# A tyrosine among arginines: designing a minibinder for an AlpA family regulator

A tyrosine sat on a helix of the target, its aromatic ring surrounded by a scattering of positively charged arginines. The target was an AlpA family transcriptional regulator from Pseudoxanthomonas, possibly just one domain of it, and the binder was a helical miniprotein of 72 residues. Nothing here was measured: every structure and every effect on binding was a computed prediction.

Target sequence: MKSPLSATTAAHVREGERLLRLPQVLAIIPVSRTEWYRRLASGEAPQPVELGPRARAWRLSDVNDYLVRIAARDRSQVGAVTK

Starting binder: SIEAEILSMENSAFRRVFLSALRIARASSSAAAKKKALKMMDDFIENNEEDDEEEEEDMMVYVKLRRWIDNQ

The two are predicted to dock like this:
């Protein structure tokens, strides 16, 4: 019945959201800077929060959701390859 | 406008390349013209790797221009 509150509280209760700068995002999703911007333009990567003309950041929850989407995509392609 | 954003870029090399890509994509809506414009931009930014905060602003212009080209 009881779940750990830390993960649920961070995702559900905290309204301020954790914001990551580009180097932190690339540490989680190890692609090149150019590839990340290509994915931003295509709509594949989550859109940043604009803090100013020289300041962009990404929501950690959006980055995590993106990781789930990539993992699901990779699994669907495995079925095609194994046959 | 996307042209106005490119013209306001402080880095003259980025500005020049992005204007050239815009002109290619404006001249023709063909898939070949789009690919040529995108390749020109991508080749340039891959060869201009700097960790400057001003460059980060320039890369958001890249995102917007790429989207504009895709919507043609």
């Amino acid at each position: 019945m009881k779940s750990p509150l830390s993960a649920t509280t961070a995702a559900h209760v905290r309204e301020g959201e954790r914001l990551l700068r580009l180097p932190q995002v690339l540490a989680i999703i190890p692609v090149s800077r150019t590839e990340w911007y290509r994915r931003l333009a295509s709509g594949e990567a989550p859109q940043p929060v604009e803090l100013g003309p020289r300041a962009r950041a990404w929501r950690l929850s959006d980055v995590n959701d993106y990781l789930v989407r990539i993992a699901a995509r990779d699994r669907s392609q495995v079925g095609a390859v194994t046959k | 406008s996307i042209e106005a954003e490119i013209l306001s870029m402080e880095n003259s090399a980025f500005r020049r390349v992005f204007l050239s890509a815009l002109r290619i994509a404006r001249a023709s809506s063909s898939a070949a013209a789009k690919k040529k414009a995108l390749k020109m931009m991508d080749d340039f930014i891959e060869n201009n790797e700097e960790d400057d905060e001003e460059e980060e602003e320039d890369m958001m212009v890249y995102v917007k221009l790429r989207r504009w080209i895709d919507n043609q």

That tyrosine was Y37. In the starting model, M59, M60, Y62 and V63 of the binder's fourth helix gathered around it. The binder's third helix lay against target T34 and R38, and the acidic loop between these helices reached target R33. Each trial made one or more replacements in the binder and was compared with the running best.

## The edge near target R54

Trial 1 changed E to R at position 10, in a loop, and M to L at position 41, in the third helix. Neither original residue had a steady hold on the target. The pair appeared beneficial to predicted binding and was carried forward. L41 stayed out of contact, R10 came near the like charge of target R54, and binder E50 lost a hydrogen bond to the backbone of target R33. None of this explained the gain.

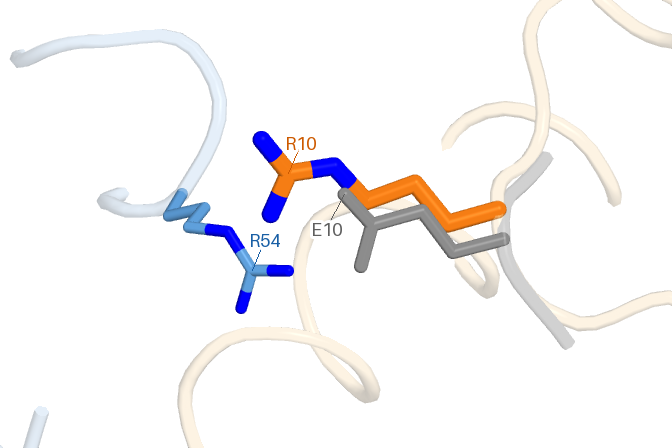
E to R at position 10 beside target R54, with the old side chain in gray, the new one in orange and the target in blue. The close-ups each come from a single predicted structure, whose polar contacts are dashed; a bond that most other predictions lack is treated as absent in the text.

## The face over target Y37

Trial 2 changed M to W at position 59 and Y to D at position 62. Both fourth-helix residues had rested on target Y37, and Y62 also on R38. With these replacements, contact with the target was expected to weaken greatly. The model no longer placed the binder with confidence. Tryptophan may have crowded the site, or aspartate may have removed useful aromatic packing, but the trial could not separate the two.

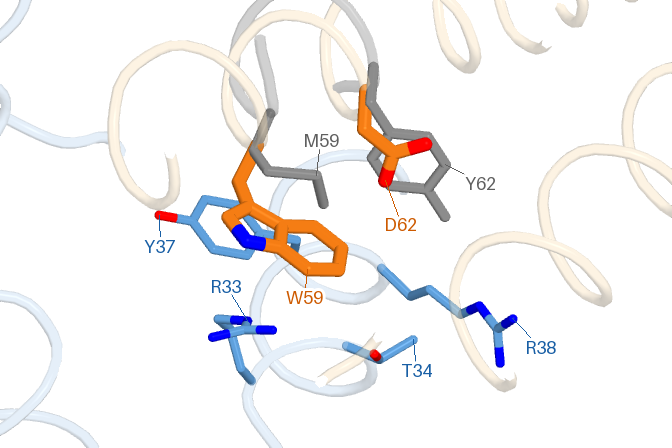
M to W at position 59 and Y to D at position 62, with target R33, T34, Y37 and R38.

Trial 3 changed V to L at position 63, where valine nestled against target Y37, L40 and A41. At first pass, this seemed to hurt predicted binding badly. No dependable arrangement of the complex emerged. Leucine is just as nonpolar but reaches farther, which suggested a space with little room to spare.

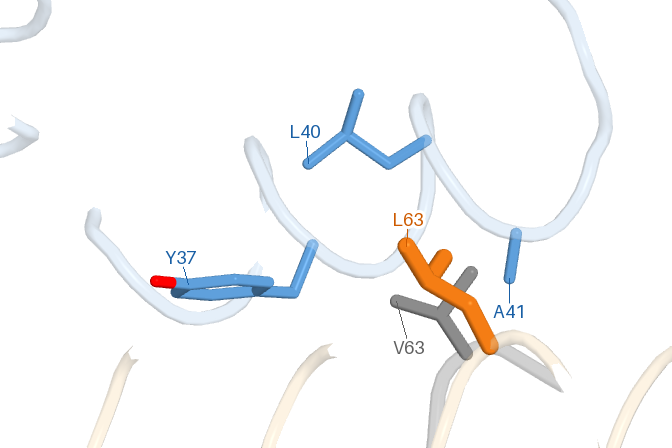
V to L at position 63, with target Y37, L40 and A41.

## The fourth helix and the target's strands

Trial 4 combined E to D at position 49, E to Y at position 56 and V to L at position 63. E49, in the loop, had grazed target R33, while E56 had formed a salt bridge with R21 and a hydrogen bond to the backbone of R56. V63 sat as before. The set appeared detrimental to modelled binding. D49 still only brushed R33, Y56 lay against target Y37, P48 and R56, and L63 touched Y37 and R38. The binder had shifted, perhaps to accommodate the larger side chains, and had lost the salt bridge from its E57 to target R54.

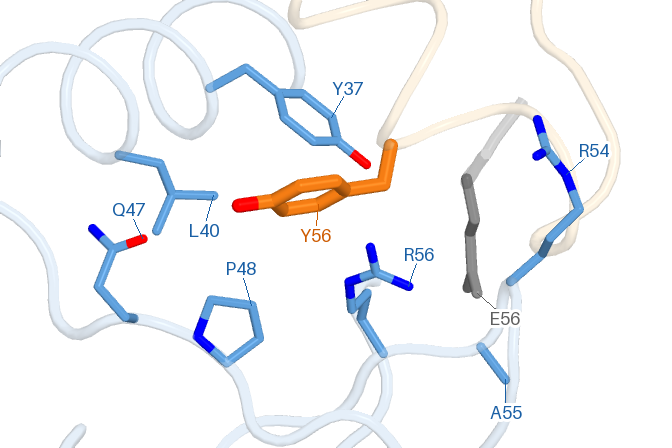
E to Y at position 56, with target residues including Y37, P48 and R56.

Trial 5 changed D to E at position 52, which had no lasting contact, and E to D at position 56, the partner of target R21 and R56. With both applied, predicted binding weakened. E52 found no partner, and D56 turned to target R33 and Y37, making a salt bridge and a hydrogen bond. Binder E57 again lost R54, so the new bonds may have come at the expense of the fit along this edge.

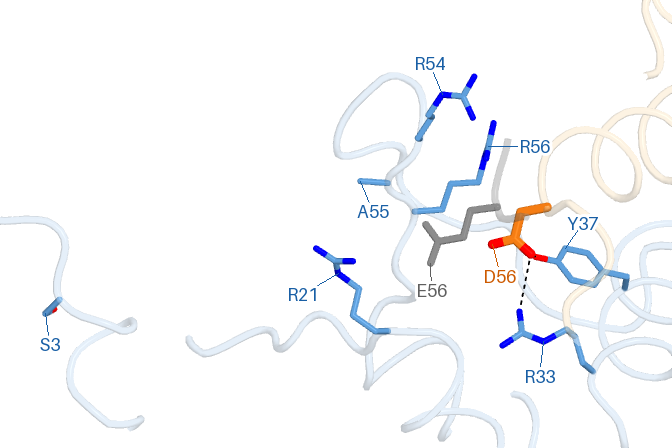
E to D at position 56, with target residues including R21, R33, Y37 and R56.

Trial 6 changed M to E at position 60, where methionine leaned on target P48 and R56. This seemed to hurt predicted binding. Glutamate stayed against R56 and formed a salt bridge with it, but left P48. In this setting, the charge pair apparently did not repay the lost nonpolar contact.

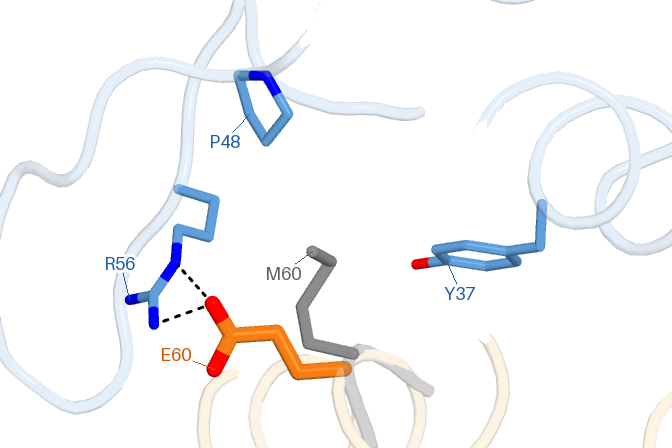
M to E at position 60, with target Y37, P48 and R56.

Trial 7 changed E to A at position 56, where glutamate still engaged target R21 and the backbone of R56. The replacement appeared beneficial to computed binding and joined the running best. Alanine tucked against target R54, A55 and R56. Elsewhere, binder D42 gained contact with T34, and E55 hydrogen-bonded to Y37. A small side chain probably let the helix settle against the target, which was worth more than the salt bridge.

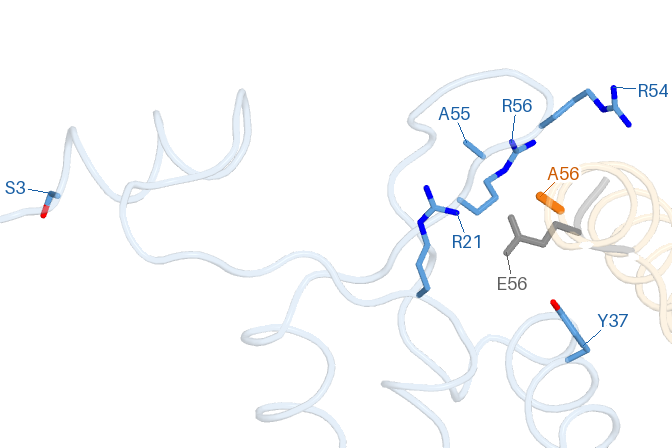
E to A at position 56, with target residues including R21, R54, A55 and R56.

## The acidic loop and the helix beyond it

Trial 8 changed E to P at position 50, in the loop, and D to T at position 58, in the fourth helix. Neither residue consistently touched the target. With the pair applied, binding was expected to weaken sharply. The binder's placement became uncertain, possibly through a change in its own shape.

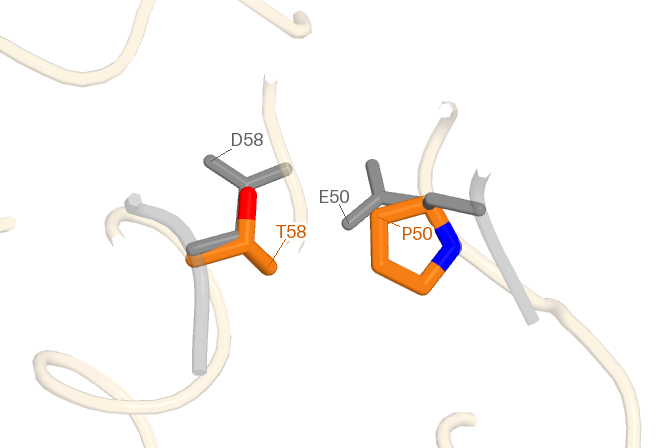
E to P at position 50 and D to T at position 58, with no target residue near enough to draw.

Trial 9 brought together R to Q at position 26, D to E at position 52 and M to E at position 60. R26, in the second helix, had no steady contact, D52 skimmed target R54, and M60 lay on P48 and R56. The combination seemed to help predicted binding and became the running best. Q26 remained uninvolved, E52 formed a salt bridge with target R21, E60 formed one with R56, and binder E55 settled against Y37.

Both glutamates had featured in earlier losses, when position 56 was still acidic. Alanine there may have freed R21 for E52 and eased the crowding of negative charge, although no single replacement could be credited.

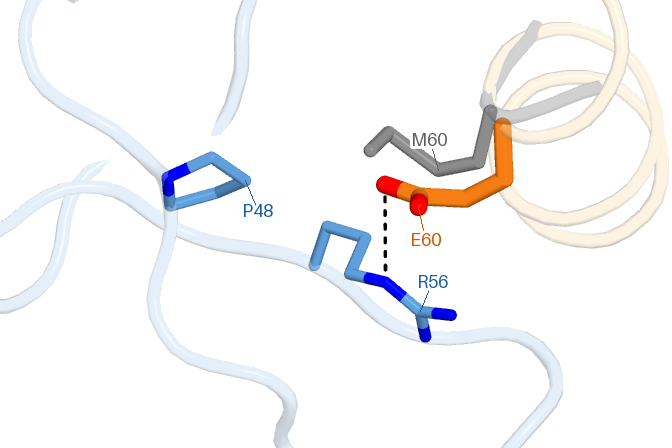
M to E at position 60, with target P48 and R56.

Trial 10 changed D to T at position 58 alone, at a site with no regular target contact. It appeared strongly detrimental to predicted binding. T58 only grazed Y37, but contacts changed around it: binder I45 moved onto Y37, while D42, E49 and E55 lost their packing against target R38, R33 and Y37, respectively. Threonine branches close to the backbone and is a poor helix former, so it may have disturbed how the helices met the target.

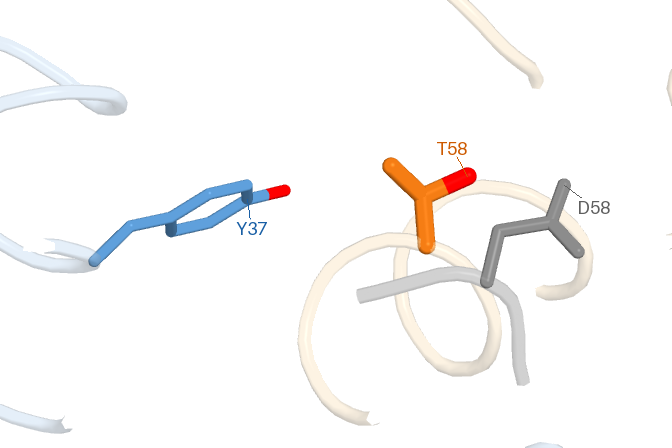
D to T at position 58, with target Y37.

Trial 11 changed A to D at position 56, where alanine sat against target R54 and A55. With this applied, modelled binding weakened greatly. Aspartate kept those contacts and added a salt bridge to R21, while binder E49 slipped off R33. As with glutamate, a charge pair here did not match alanine, probably because the spot was too close-fitting for an acidic group.

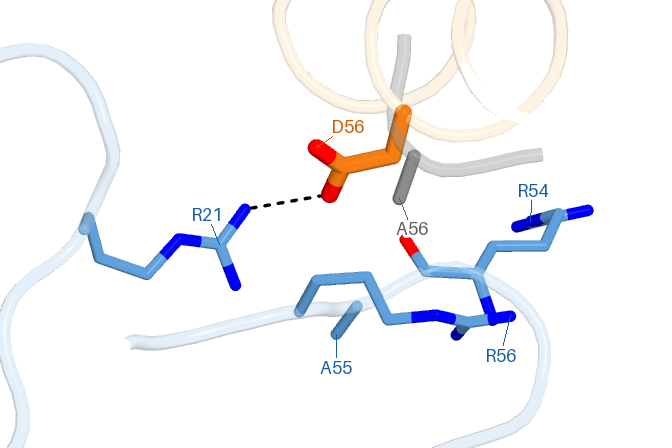
A to D at position 56, with target R21, R54, A55 and R56.

Trial 12 changed E to P at position 50 by itself, where the glutamate had no steady partner. This seemed to hurt predicted binding severely, and the model could not settle on a complex. Proline restricts the backbone and may have denied the loop a shape it needed.

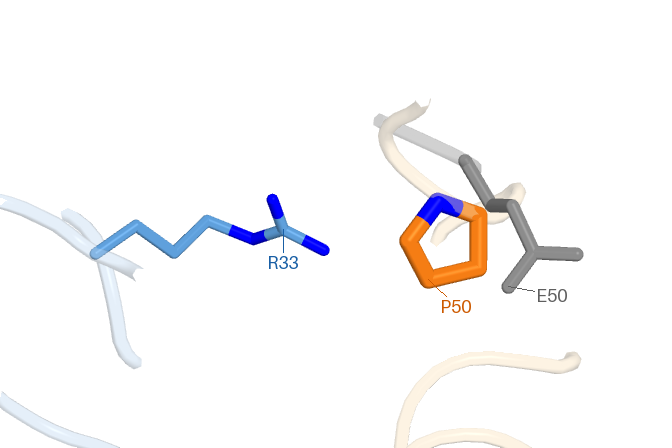
E to P at position 50, with target R33.

Trial 13 combined K to R at position 36 in the third helix, E to P at position 50 and N to S at position 71 near the binder's end. None of the originals held the target. The set appeared highly detrimental to computed binding. Again no reliable placement emerged, as with the proline alone.

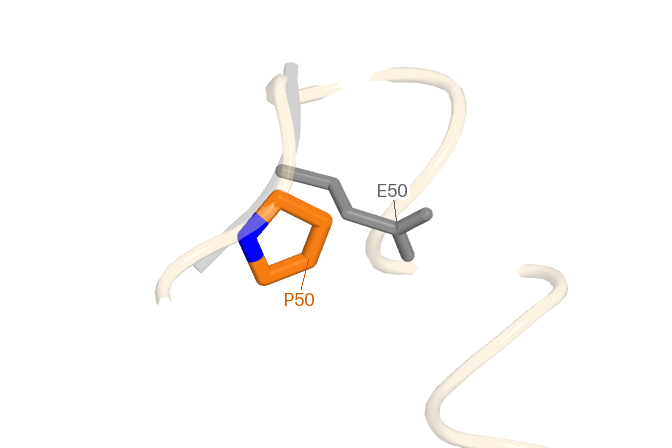
E to P at position 50, with no target residue in range.

Trial 14 changed E to Q at position 54, which lightly touched target R54, and D to T at position 58, which had no steady contact. With both applied, binding was predicted to fall steeply. Q54 lost that light touch, T58 brushed Y37, and binder D42, I45 and E49 lost packing on target R38, T34 and R33. Much of this echoed the threonine alone, leaving the glutamine's role unclear.

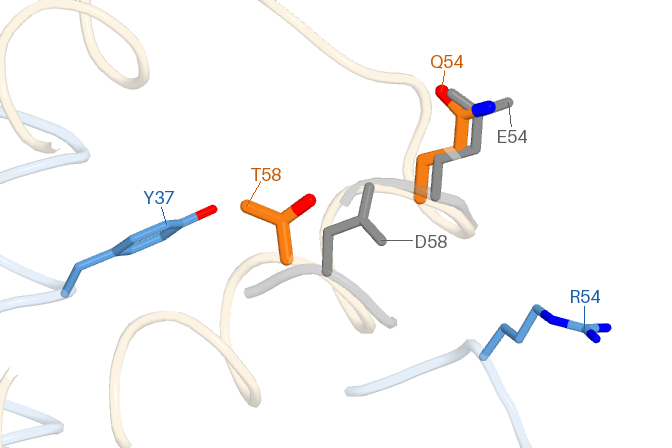
E to Q at position 54 and D to T at position 58, with target Y37 and R54.

## Positions behind the contact surface

Trial 15 changed F to A at position 18 in the second helix, along with V to L at position 61 and K to S at position 64 in the fourth. None had a persistent target contact. The trio seemed to hurt predicted binding. The new residues also stayed clear, yet binder E55 lost its salt bridge to R33, and D42 its packing on R38. Altered packing within the binder may have reached the interface.

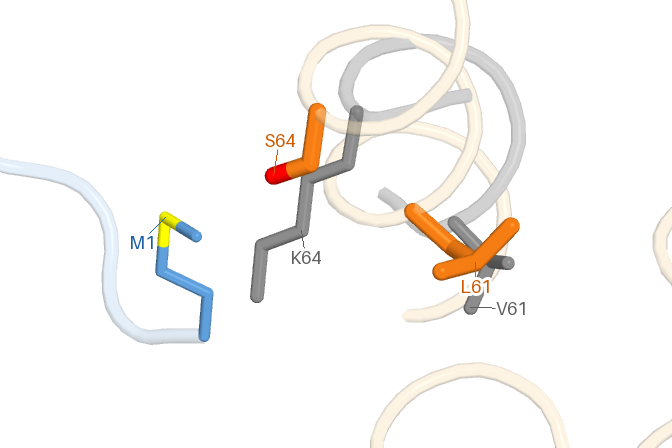
V to L at position 61 and K to S at position 64, with target M1.

Trial 16 changed M to A at position 9, F to L at position 14 and K to R at position 36, all without steady target contacts. These replacements appeared detrimental to modelled binding. None of the new side chains engaged the target, though binder I45, N48 and E55 gained contacts with Y37, R33 and L22. The contacts did not account for the decline.

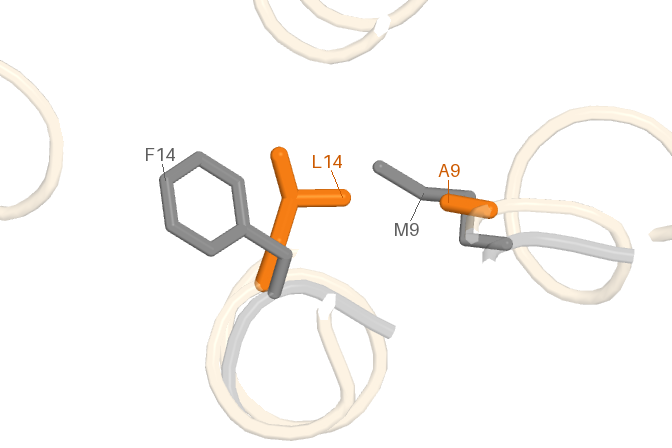
M to A at position 9 and F to L at position 14, with no target residue close enough to show.

Trial 17 combined K to R at position 36, D to T at position 51 in the loop and D to T at position 58. None was then in regular contact with the target. With all three applied, binding was expected to weaken markedly. The new residues found no partners, and binder D42, E49 and E55 lost the same packing as with T58 alone, making it the likeliest cause.

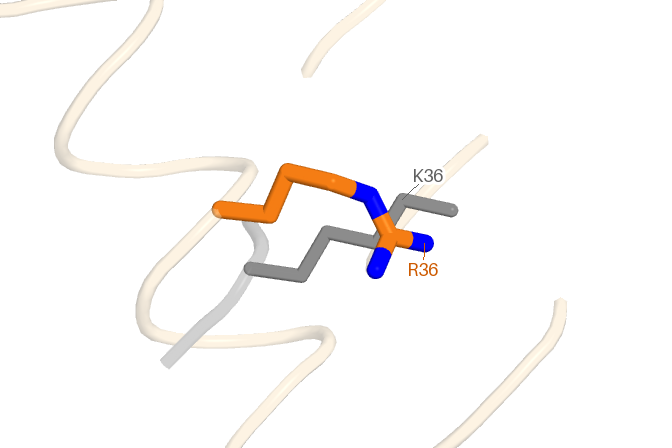
K to R at position 36, with no target residue nearby to draw.

Trial 18 changed S to P at position 12, in the second helix, and D to T at position 58. Neither original had a lasting contact. The pair seemed to hurt predicted binding greatly. Both new residues stayed off the target, and the same losses at D42, E49 and E55 returned, so the proline's own effect could not be judged.

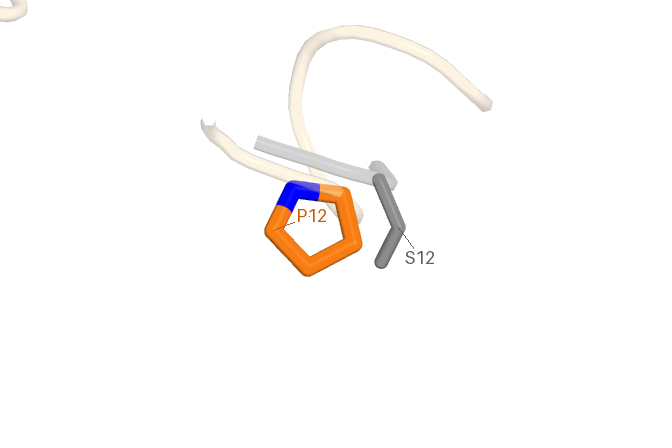
S to P at position 12, with no target residue within drawing range.

## The whole interface

The best design overall came from trial 9. It carried R10, Q26, L41, E52, A56 and E60, had a confidently modelled interface, and was predicted to bind far better than the start.

Final binder: SIEAEILSMRNSAFRRVFLSALRIAQASSSAAAKKKALKMLDDFIENNEEDEEEEAEDMEVYVKLRRWIDNQ

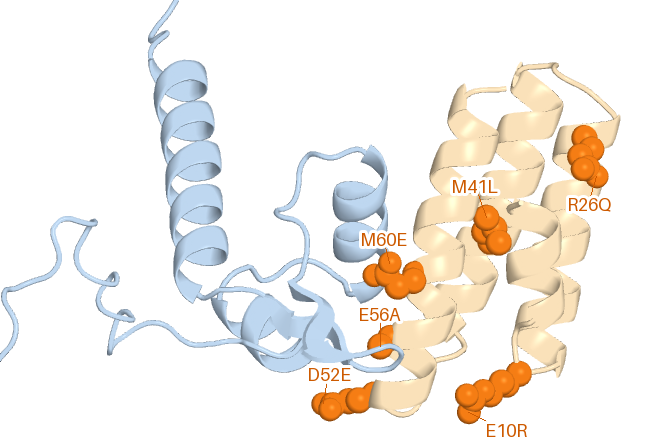
The final complex, with the target in pale blue, the binder in pale orange and the side chains that differ from the start as orange spheres.

The predictions favored a close-fitting nonpolar center bordered by acids. Binder M59 and Y62 covered target Y37, I45 rested on T34, and compact V63 sat on A41, with R67 hydrogen-bonding to Q47 and the backbone of L40 and A41. Position 56 did best as a small, uncharged alanine against target R54 and A55.

Around that center, binder acids met target arginines: D42 with R38, E52 with R21, E55 with R33, E53 and E57 with R54, and E60 with R56. The glutamates at 52 and 60 were favored only in a combination that included A56 and Q26.

The predictions argued against leucine at 63, an acid at 56, and tryptophan at 59 together with aspartate at 62. They also disfavored proline at 50 and threonine at 58, even though the residues these replaced had no steady contact with the target.